Biochemist: The target is UPF0292 protein AF_0905 from Archaeoglobus fulgidus: MEDYKPFFEAIDELKEKSENGWVVVVEGKKDVRSLRAIGVSGEIVVFTGYASTADTLKDRKVIILTDSDAKGMEIEKGLVEALKTYGKIPDVEIKRKIFSNVRKEISKVEEISAFYEKISGIEL

The starting antibody Fv, numbered sequentially along each chain, is: VH: EVQLVQSGAEVKKPGSSVKVSCKASGGTFSDYAISWVRQAPGQGLEWMGVIIPIFDTANYAQKFQGRVTITADESTSTAYMELSSLRSEDTAVYYCARESYYRTSGYYFDYWGQGTLVTVSS VL: NFMLTQPHSVSESPGKTVTISCTRSSGSIADNYVQWYQQRPGSAPTTVIYEDNQRPSGVPDRFSGSIDSSSNSASLTISGLKTEDEADYYCQSYDSSTYHWVFGGGTKLTVL

Co-folded model of the target and the binder:
């Protein structure tokens, strides 16, 4: 049996932080739909540009959840730097925890809900 | 509404440098990366490098490393590409292009400047 | 670090269908999205396909893109060819290892 326990623990951490006022930043609307399907209930913001997104989030607790590929890492790095200008340090570790054990199966946030359903057996 | 307007054509001698400007309007300059792409007469598109203005840092294609400098000025919403030690092979149209990061429009070069012809001749 | 190889030229008659290939030299074509740009003489390029097979608003549905992992290539297909489709076409993809954009060599489409 594949050990997906770290993946599920990371998803639980994401959901808990979302319930506790952390804002999740994603790349697109399909990512929002995927996260809602697995039970992320708090505010989700779609990336619209480095400066604009950082300005929207400058007073918030932020989780950056961009895709686990080169473009997603570029967006993450840029948004981290933009938020630093407001003295904010976003959470980038939940993304690493989610994807680190499943990178051969998925790399995109929009894929999370279908993958979660597949490995958990829970219909979403 | 989004426009990228480049500086005018230039004629340069071998061994000199050229600096091409790309002024962005109709959007938030620091939201997007700006790439530079050149096209020699009758040839294809060649990516030169990119700057993300909020970083004020650039990443360059290997071929141009050491000869190209890409910069951005947020206060004027303008990106610059400077190419040094010019040779006749550098004769080309130089384009700036904006990367789309907006997921609903996809990730590609969504707006291009009109191009700047740089001619290198003795 | 990889190259994208396209045929130098293709031609076909109005109303027919043409396919332009884009073959990746190393690594998988499926690792990164492929874009296609159209460039008419004297003009800057414009996008006809992004993310392998998506069309920007205003691009006719006779333009389509596809990926073939077995040949490690992307394809641009233009059906119902019109004389206005005569242009140069470039594929493009991202090199994740270097954070660089890579263009194919370009294909001149002639509509006879």
């Amino acid at each position: 049996m594949e050990d997906y326990k770290p993946f599920f623990e990371a998803i639980d951490e994401l959901k808990e932080k979302s319930e506790n006022g952390w804002v999740v930043v994603v790349e697109g609307k399909k990512d929002v739909r995927s996260l809602r399907a697995i039970g992320v209930s708090g505010e989700i913001v779609v990336f619209t540009g480095y400066a604009s997104t950082a300005d929207t989030l400058k007073d918030r607790k932020v989780i950056i959840l961009t895709d686990s590929d080169a473009k997603g890492m570029e967006i993450e790095k840029g948004l981290v730097e933009a938020l630093k200008t407001y003295g904010k340090i976003p959470d980038v570790e939940i993304k690493r925890k989610i994807f680190s054990n499943v990178r051969k199966e998925i790399s995109k946030v929009e894929e999370i809900s279908a993958f979660y359903e597949k490995i958990s057996g829970i219909e979403l | 509404e989004v426009q990228l307007v480049q500086s005018g054509a230039e004629v340069k001698k071998p061994g000199s440098s050229v600096k091409v400007s790309c002024k962005a309007s109709g959007g938030t300059f620091s939201d997007y990366a700006i790439s530079w792409v050149r096209q020699a007469p009758g040839q294809g598109l060649e990516w030169m490098g990119v700057i993300i203005p909020i970083f004020d840092t650039a990443n360059y294609a290997q071929k141009f490393q050491g000869r190209v400098t890409i910069t951005a000025d947020e206060s004027t919403s303008t990106a610059y590409m400077e190419l040094s030690s010019l040779r006749s092979e550098d004769t080309a149209v130089y384009y700036c292009a904006r990367e789309s990061y907006y997921r609903t429009s996809g990730y590609y070069f969504d707006y291009w400047g009109q191009g700047t012809l740089v001619t290198v001749s003795s | 670090n990889f190259m994208l190889t396209q045929p130098h030229s293709v031609s076909e008659s109005p109303g027919k269908t043409v396919t332009i290939s884009c073959t990746r030299s190393s690594g998988s074509i499926a690792d990164n999205y492929v874009q296609w740009y159209q460039q008419r003489p004297g003009s800057a390029p414009t996008t006809v396909i992004y993310e392998d097979n998506q069309r920007p608003s205003g691009v006719p549905d006779r333009f389509s893109g596809s990926i073939d992992s077995s040949s490690n290539s992307a394809s641009l297909t233009i059906s119902g060819l019109k004389t206005e489709d005569e242009a140069d076409y470039y594929c493009q993809s991202y090199d994740s290892s270097t954070y660089h954009w890579v263009f194919g060599g370009g294909t001149k489409l002639t509509v006879l």

Structural biologist: Every structure here, and every gain, loss or tie, is computed rather than measured.

Biochemist: With H: and L: marking the binder's heavy and light chains, and target residues unprefixed, does H:S30Y+H:F55L+L:Y99F leave binding intact?

Structural biologist: The starting antibody has no reliable placement, so its contacts are unknown. Predicted binding stays just as poor, and the start remains our template, the best design so far.

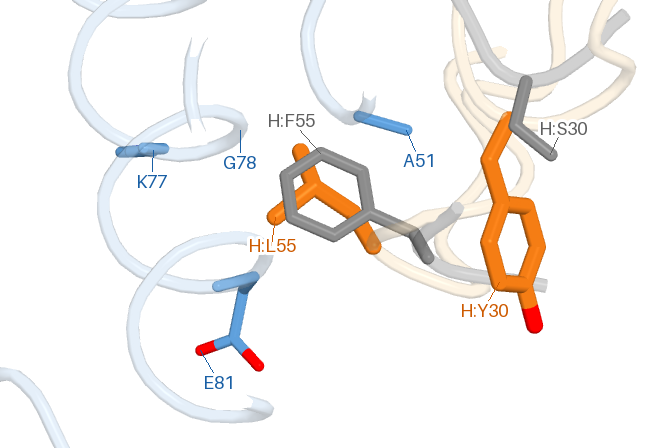
H:F55L+H:S30Y is shown with target A51, K77, G78 and E81, with old side chains gray, new ones orange and target residues blue. These views use one predicted model apiece and draw its polar contacts as dashes; some don't hold up in repeat predictions, and the text doesn't count them.

Biochemist: Does H:F55H+H:Y101M+H:R103G give better affinity than the template?

Structural biologist: No, predicted affinity is equally poor. The antibody still finds no definite site, and the swaps are dropped.

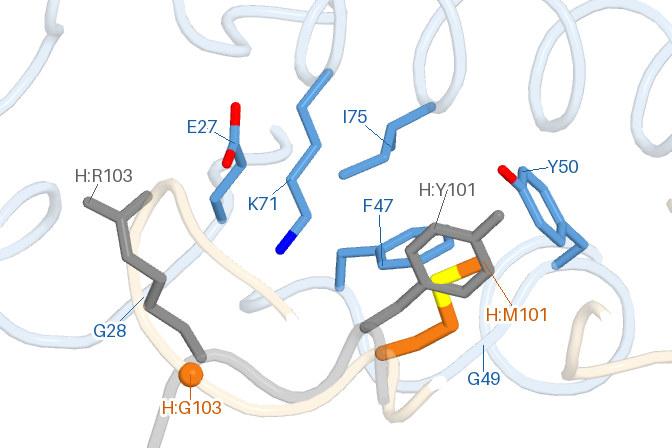
H:Y101M+H:R103G is shown with target E27, F47, Y50, K71 and I75.

Biochemist: What about H:T104S+L:D31S+L:Q35R? Worth it?

Structural biologist: Not for binding; no change is expected. There are still no dependable contacts to interpret, and the template stays.

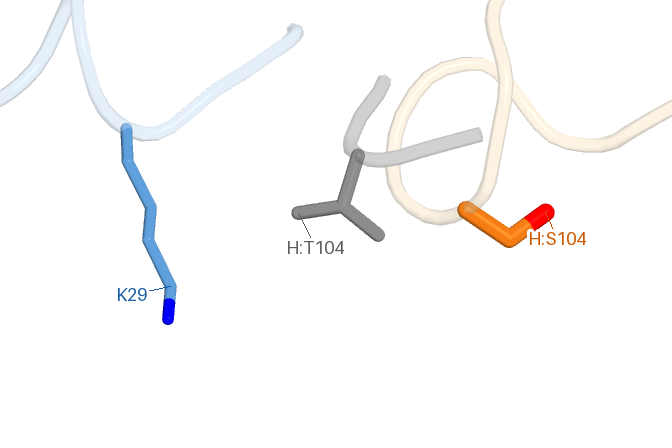
H:T104S is shown with target K29.

Biochemist: If H:V50R+H:D56G+H:T57D+H:T104D+L:Q35K were made, would you call the result stronger or weaker?

Structural biologist: Stronger, by prediction, and it becomes the template. The antibody now has a defined position. In CDR-H2, H:R50 forms a salt bridge with E74, though it also lies near the like-charged K71. In CDR-H3, H:D104 rests against G28 and K29 and hydrogen-bonds to the K29 backbone. The other new residues make no lasting contact. The salt bridge and hydrogen bond may anchor the loops, but no single swap can take the credit.

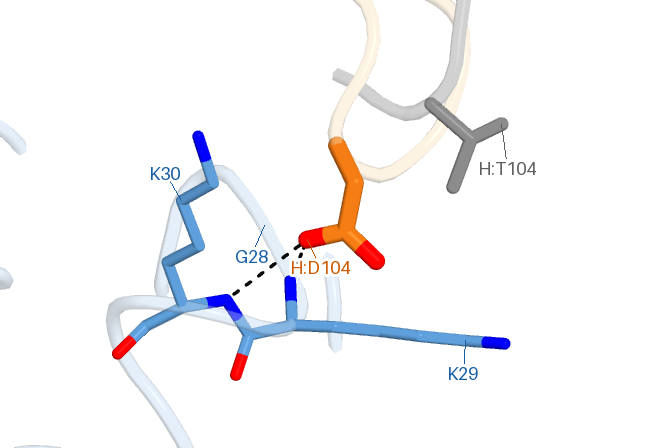
H:T104D is shown with target G28, K29 and K30.

Biochemist: Neither L:D31 nor L:K35 consistently touches the target. Hypothetically, would L:D31S+L:K35Q make binding worse or better?

Structural biologist: Neither, as modelled, although the placement becomes uncertain. A tie fits residues that had no steady contacts to lose. We keep the template.

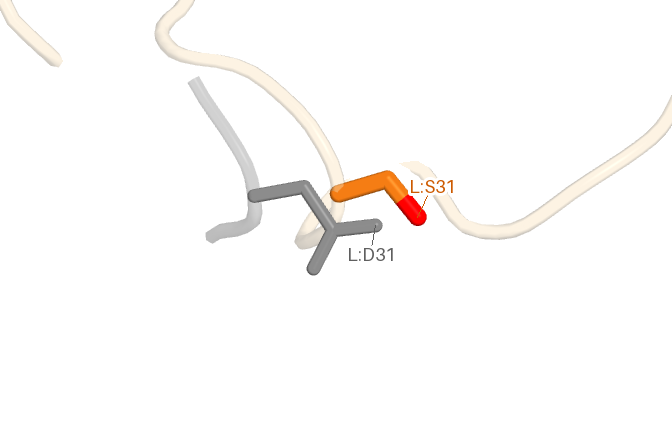
L:D31S is shown with no target residue close enough to draw.

Biochemist: H:D104 lies against G28 and K29 and bonds to the K29 backbone. Does H:D104P leave binding intact?

Structural biologist: No, it impairs predicted binding and is discarded. No trustworthy placement remains. Proline has no polar side chain and restricts the backbone, so it may distort this part of CDR-H3.

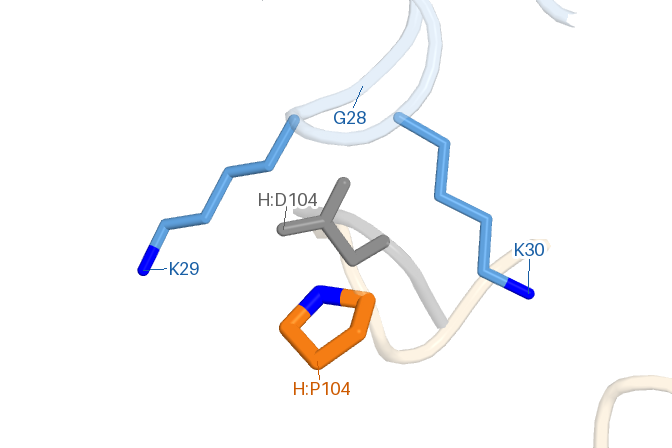
H:D104P is shown with target G28, K29 and K30.

Biochemist: At that same aspartate, does H:D104N give better affinity than the template?

Structural biologist: Yes, better predicted affinity, making it the new template. H:N104 only grazes K29, but H:Y101 now meets I75 and L:Y99 meets E74. The backbone hydrogen bond therefore seems dispensable. A neutral amide of similar size may let the loops settle more favorably elsewhere.

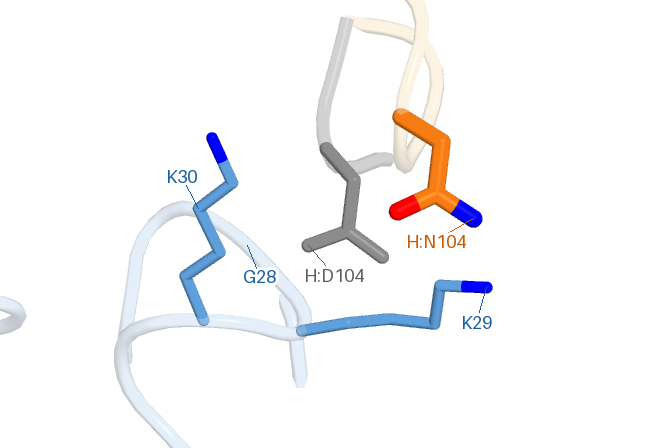
H:D104N is shown with target G28, K29 and K30.

Biochemist: H:N104 brushes K29, while H:R103 and H:S105 have no steady partners. Is H:R103D+H:N104S+H:S105R worth making?

Structural biologist: Probably not; binding is predicted to fall sharply, so the template stands. The antibody loses its defined position. Rearranging the loop's charges could be responsible, but the old contacts don't explain so large a loss.

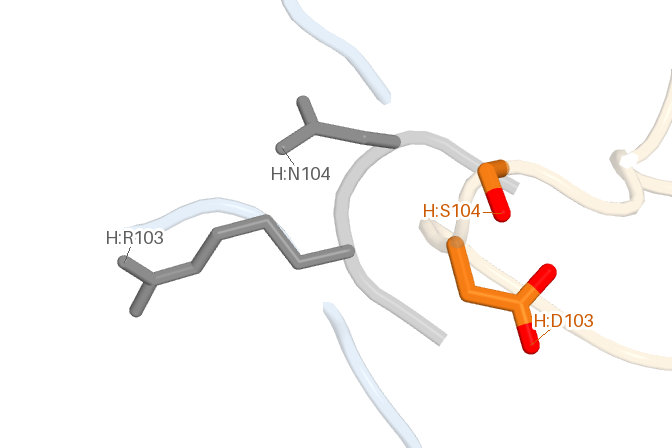
H:N104S+H:R103D is shown with the old binder laid onto the new pose and no target residue close enough to draw.

Biochemist: H:S100 has no steady partner either. Would H:S100G+H:R103H+H:N104S make a stronger or weaker binder?

Structural biologist: Much weaker in the prediction, with no reliable placement, and it is dropped. Like the previous design, it removes H:R103 and introduces H:S104. Either could matter, as could the flexibility of the added glycine.

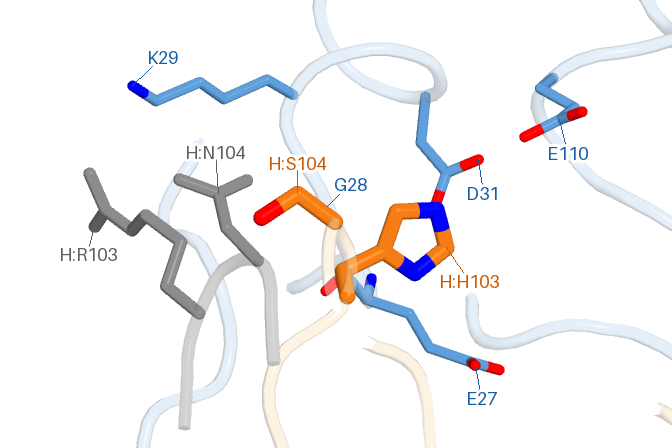
H:R103H+H:N104S is shown with target E27, G28, K29, D31 and E110, with the old binder laid onto the new pose.

Biochemist: H:Y102 makes no lasting contact, and H:N104 still just reaches K29. Would H:Y102V+H:N104E make binding worse or better?

Structural biologist: Slightly better, as computed, and this becomes the template. H:E104 sits against K29 and hydrogen-bonds to its backbone, while H:V102 has no steady partner. Elsewhere, H:I52 gains contact with E74, and H:R103 meets E27 and forms a salt bridge. Glutamate's longer reach may restore the backbone bond while letting the arginine engage, though the valine could also shape the loop.

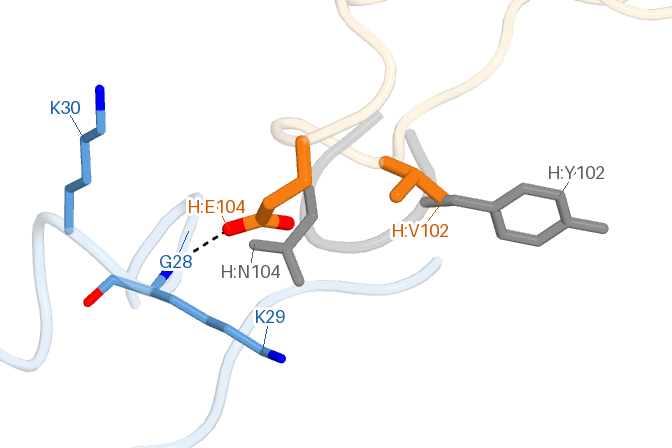
H:N104E+H:Y102V is shown with target G28, K29 and K30.

Biochemist: H:R103 now lies against E27 and G28, with salt bridges to target E27, D31, D67 and E110. Does H:R103S leave binding intact?

Structural biologist: No, it severely impairs predicted binding, so the arginine stays. With serine, the antibody has no convincing placement. This lone swap suggests that the acidic cluster needs a long, positively charged partner, and serine offers neither reach nor charge.

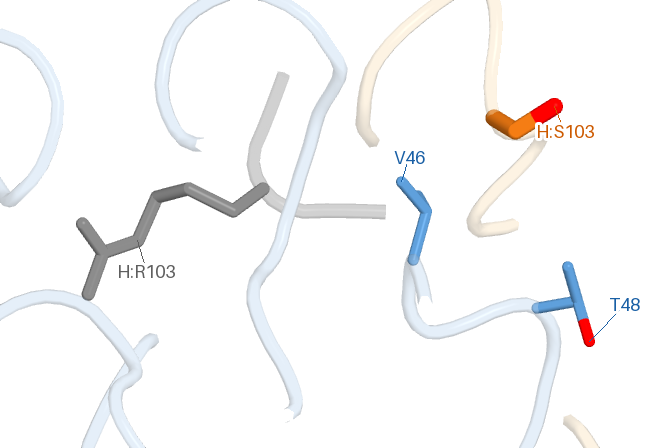
H:R103S is shown with target V46 and T48, with the old binder laid onto the new pose.

Biochemist: H:G27 has no steady contact, H:F55 rests on K77, G78 and E81, and H:Y107 touches K71 and hydrogen-bonds to E27. Does H:G27Y+H:F55Y+H:Y107W give better affinity?

Structural biologist: No, poorer predicted affinity, so the template holds. H:Y27 finds no partner, and H:Y55 keeps the same neighbors. H:W107 touches F47 and K71 but lacks the bond to E27. H:R103 also loses its packing against E27, and H:D31 its backbone bond with Y50.

In exchange, H:Y101 hydrogen-bonds to E27, H:E104 touches K30 and bonds to its backbone, and H:R50 no longer sits near K71. The bulkier tryptophan may disturb the network around E27, but its effect isn't isolated.

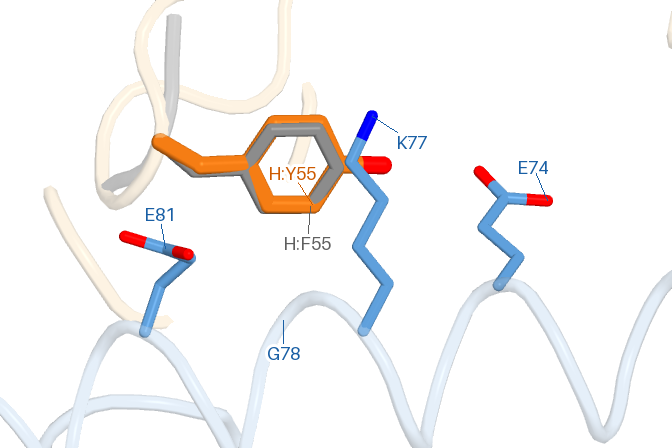
H:F55Y is shown with target E74, K77, G78 and E81.

Biochemist: H:E104 holds the K29 backbone, while H:V102 and H:S105 lack steady contacts. Is H:V102Y+H:E104G+H:S105T worth it?

Structural biologist: Probably not; a large drop in binding is predicted, and the design is set aside. Its placement is uncertain. Glycine removes the side chain that met K29 and may loosen the loop beside H:R103, although the other swaps could contribute.

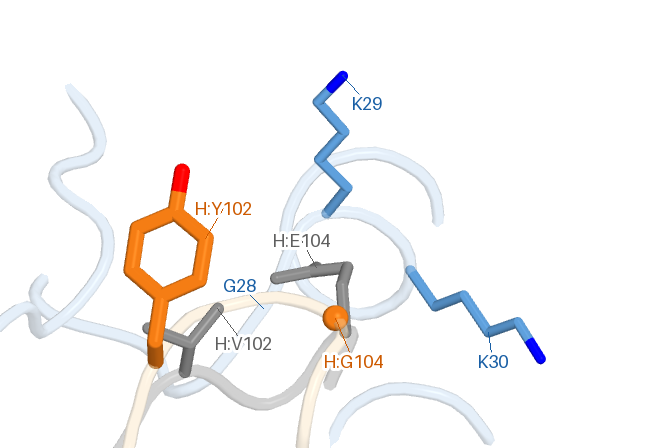
H:E104G+H:V102Y is shown with target G28, K29 and K30.

Biochemist: H:F55 lies on K77, G78 and E81, and L:H100 has no lasting contact. Would you call H:F55Y+L:H100G stronger or weaker?

Structural biologist: Neither; predicted binding is comparable, and the template is retained. H:Y55 covers the same stretch of helix, and L:G100 has no steady partner. H:Y107 gains packing against E27, L:Y33 a hydrogen bond to E110, and L:E51 a salt bridge with K30. The contacts don't explain why these additions bring no benefit.

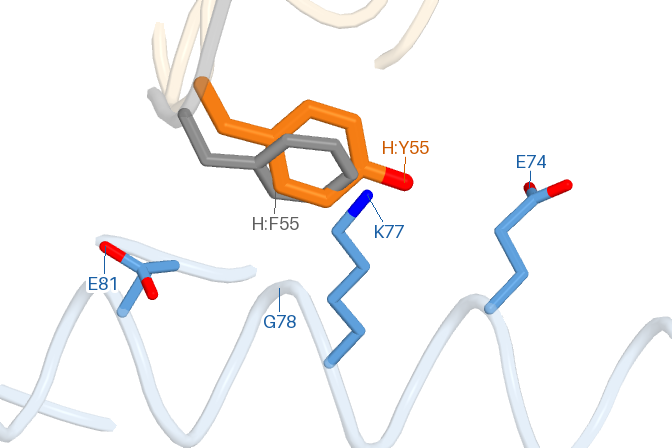
H:F55Y is shown with target E74, K77, G78 and E81.

Biochemist: Which design is best overall?

Structural biologist: The one carrying H:V50R+H:D56G+H:T57D+H:Y102V+H:T104E+L:Q35K. It is predicted to bind far better than the start, though its modelled interface is still weak. Its sequence is: VH: EVQLVQSGAEVKKPGSSVKVSCKASGGTFSDYAISWVRQAPGQGLEWMGRIIPIFGDANYAQKFQGRVTITADESTSTAYMELSSLRSEDTAVYYCARESYVRESGYYFDYWGQGTLVTVSS VL: NFMLTQPHSVSESPGKTVTISCTRSSGSIADNYVKWYQQRPGSAPTTVIYEDNQRPSGVPDRFSGSIDSSSNSASLTISGLKTEDEADYYCQSYDSSTYHWVFGGGTKLTVL

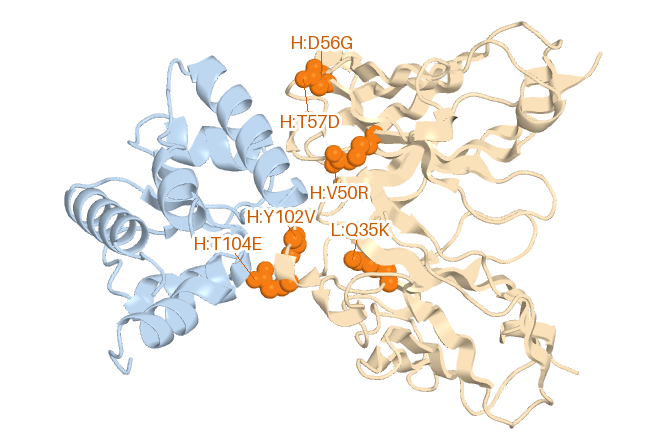
The whole final complex is shown with the target pale blue, the binder pale orange and side chains that differ from the start as orange spheres.

Biochemist: What does this target want from a binder?

Structural biologist: The predictions most clearly favor arginine at H:103, facing target E27, D31, D67 and E110. Beside it, they favor a polar side chain at H:104 near K29, either asparagine or, slightly better, glutamate together with H:V102. Around these, H:Y107 bonds to E27, and H:Y101 lays its aromatic ring against F47, Y50, K71 and I75.

Along the target's helix, the favored design pairs opposite charges: H:E99 with K71, H:R50 with E74 and H:D57 with K77. H:I52 and H:I54 supply nonpolar packing around Y50, while H:D31 hydrogen-bonds to the stretch from Y50 to S52. None of these is tested alone. At H:55, either phenylalanine or tyrosine appears to fit over G78.

The predictions argue against removing the H:103 arginine or putting proline at H:104. Glycine or serine at H:104 and tryptophan at H:107 also deserve caution, though that evidence comes only from combined swaps.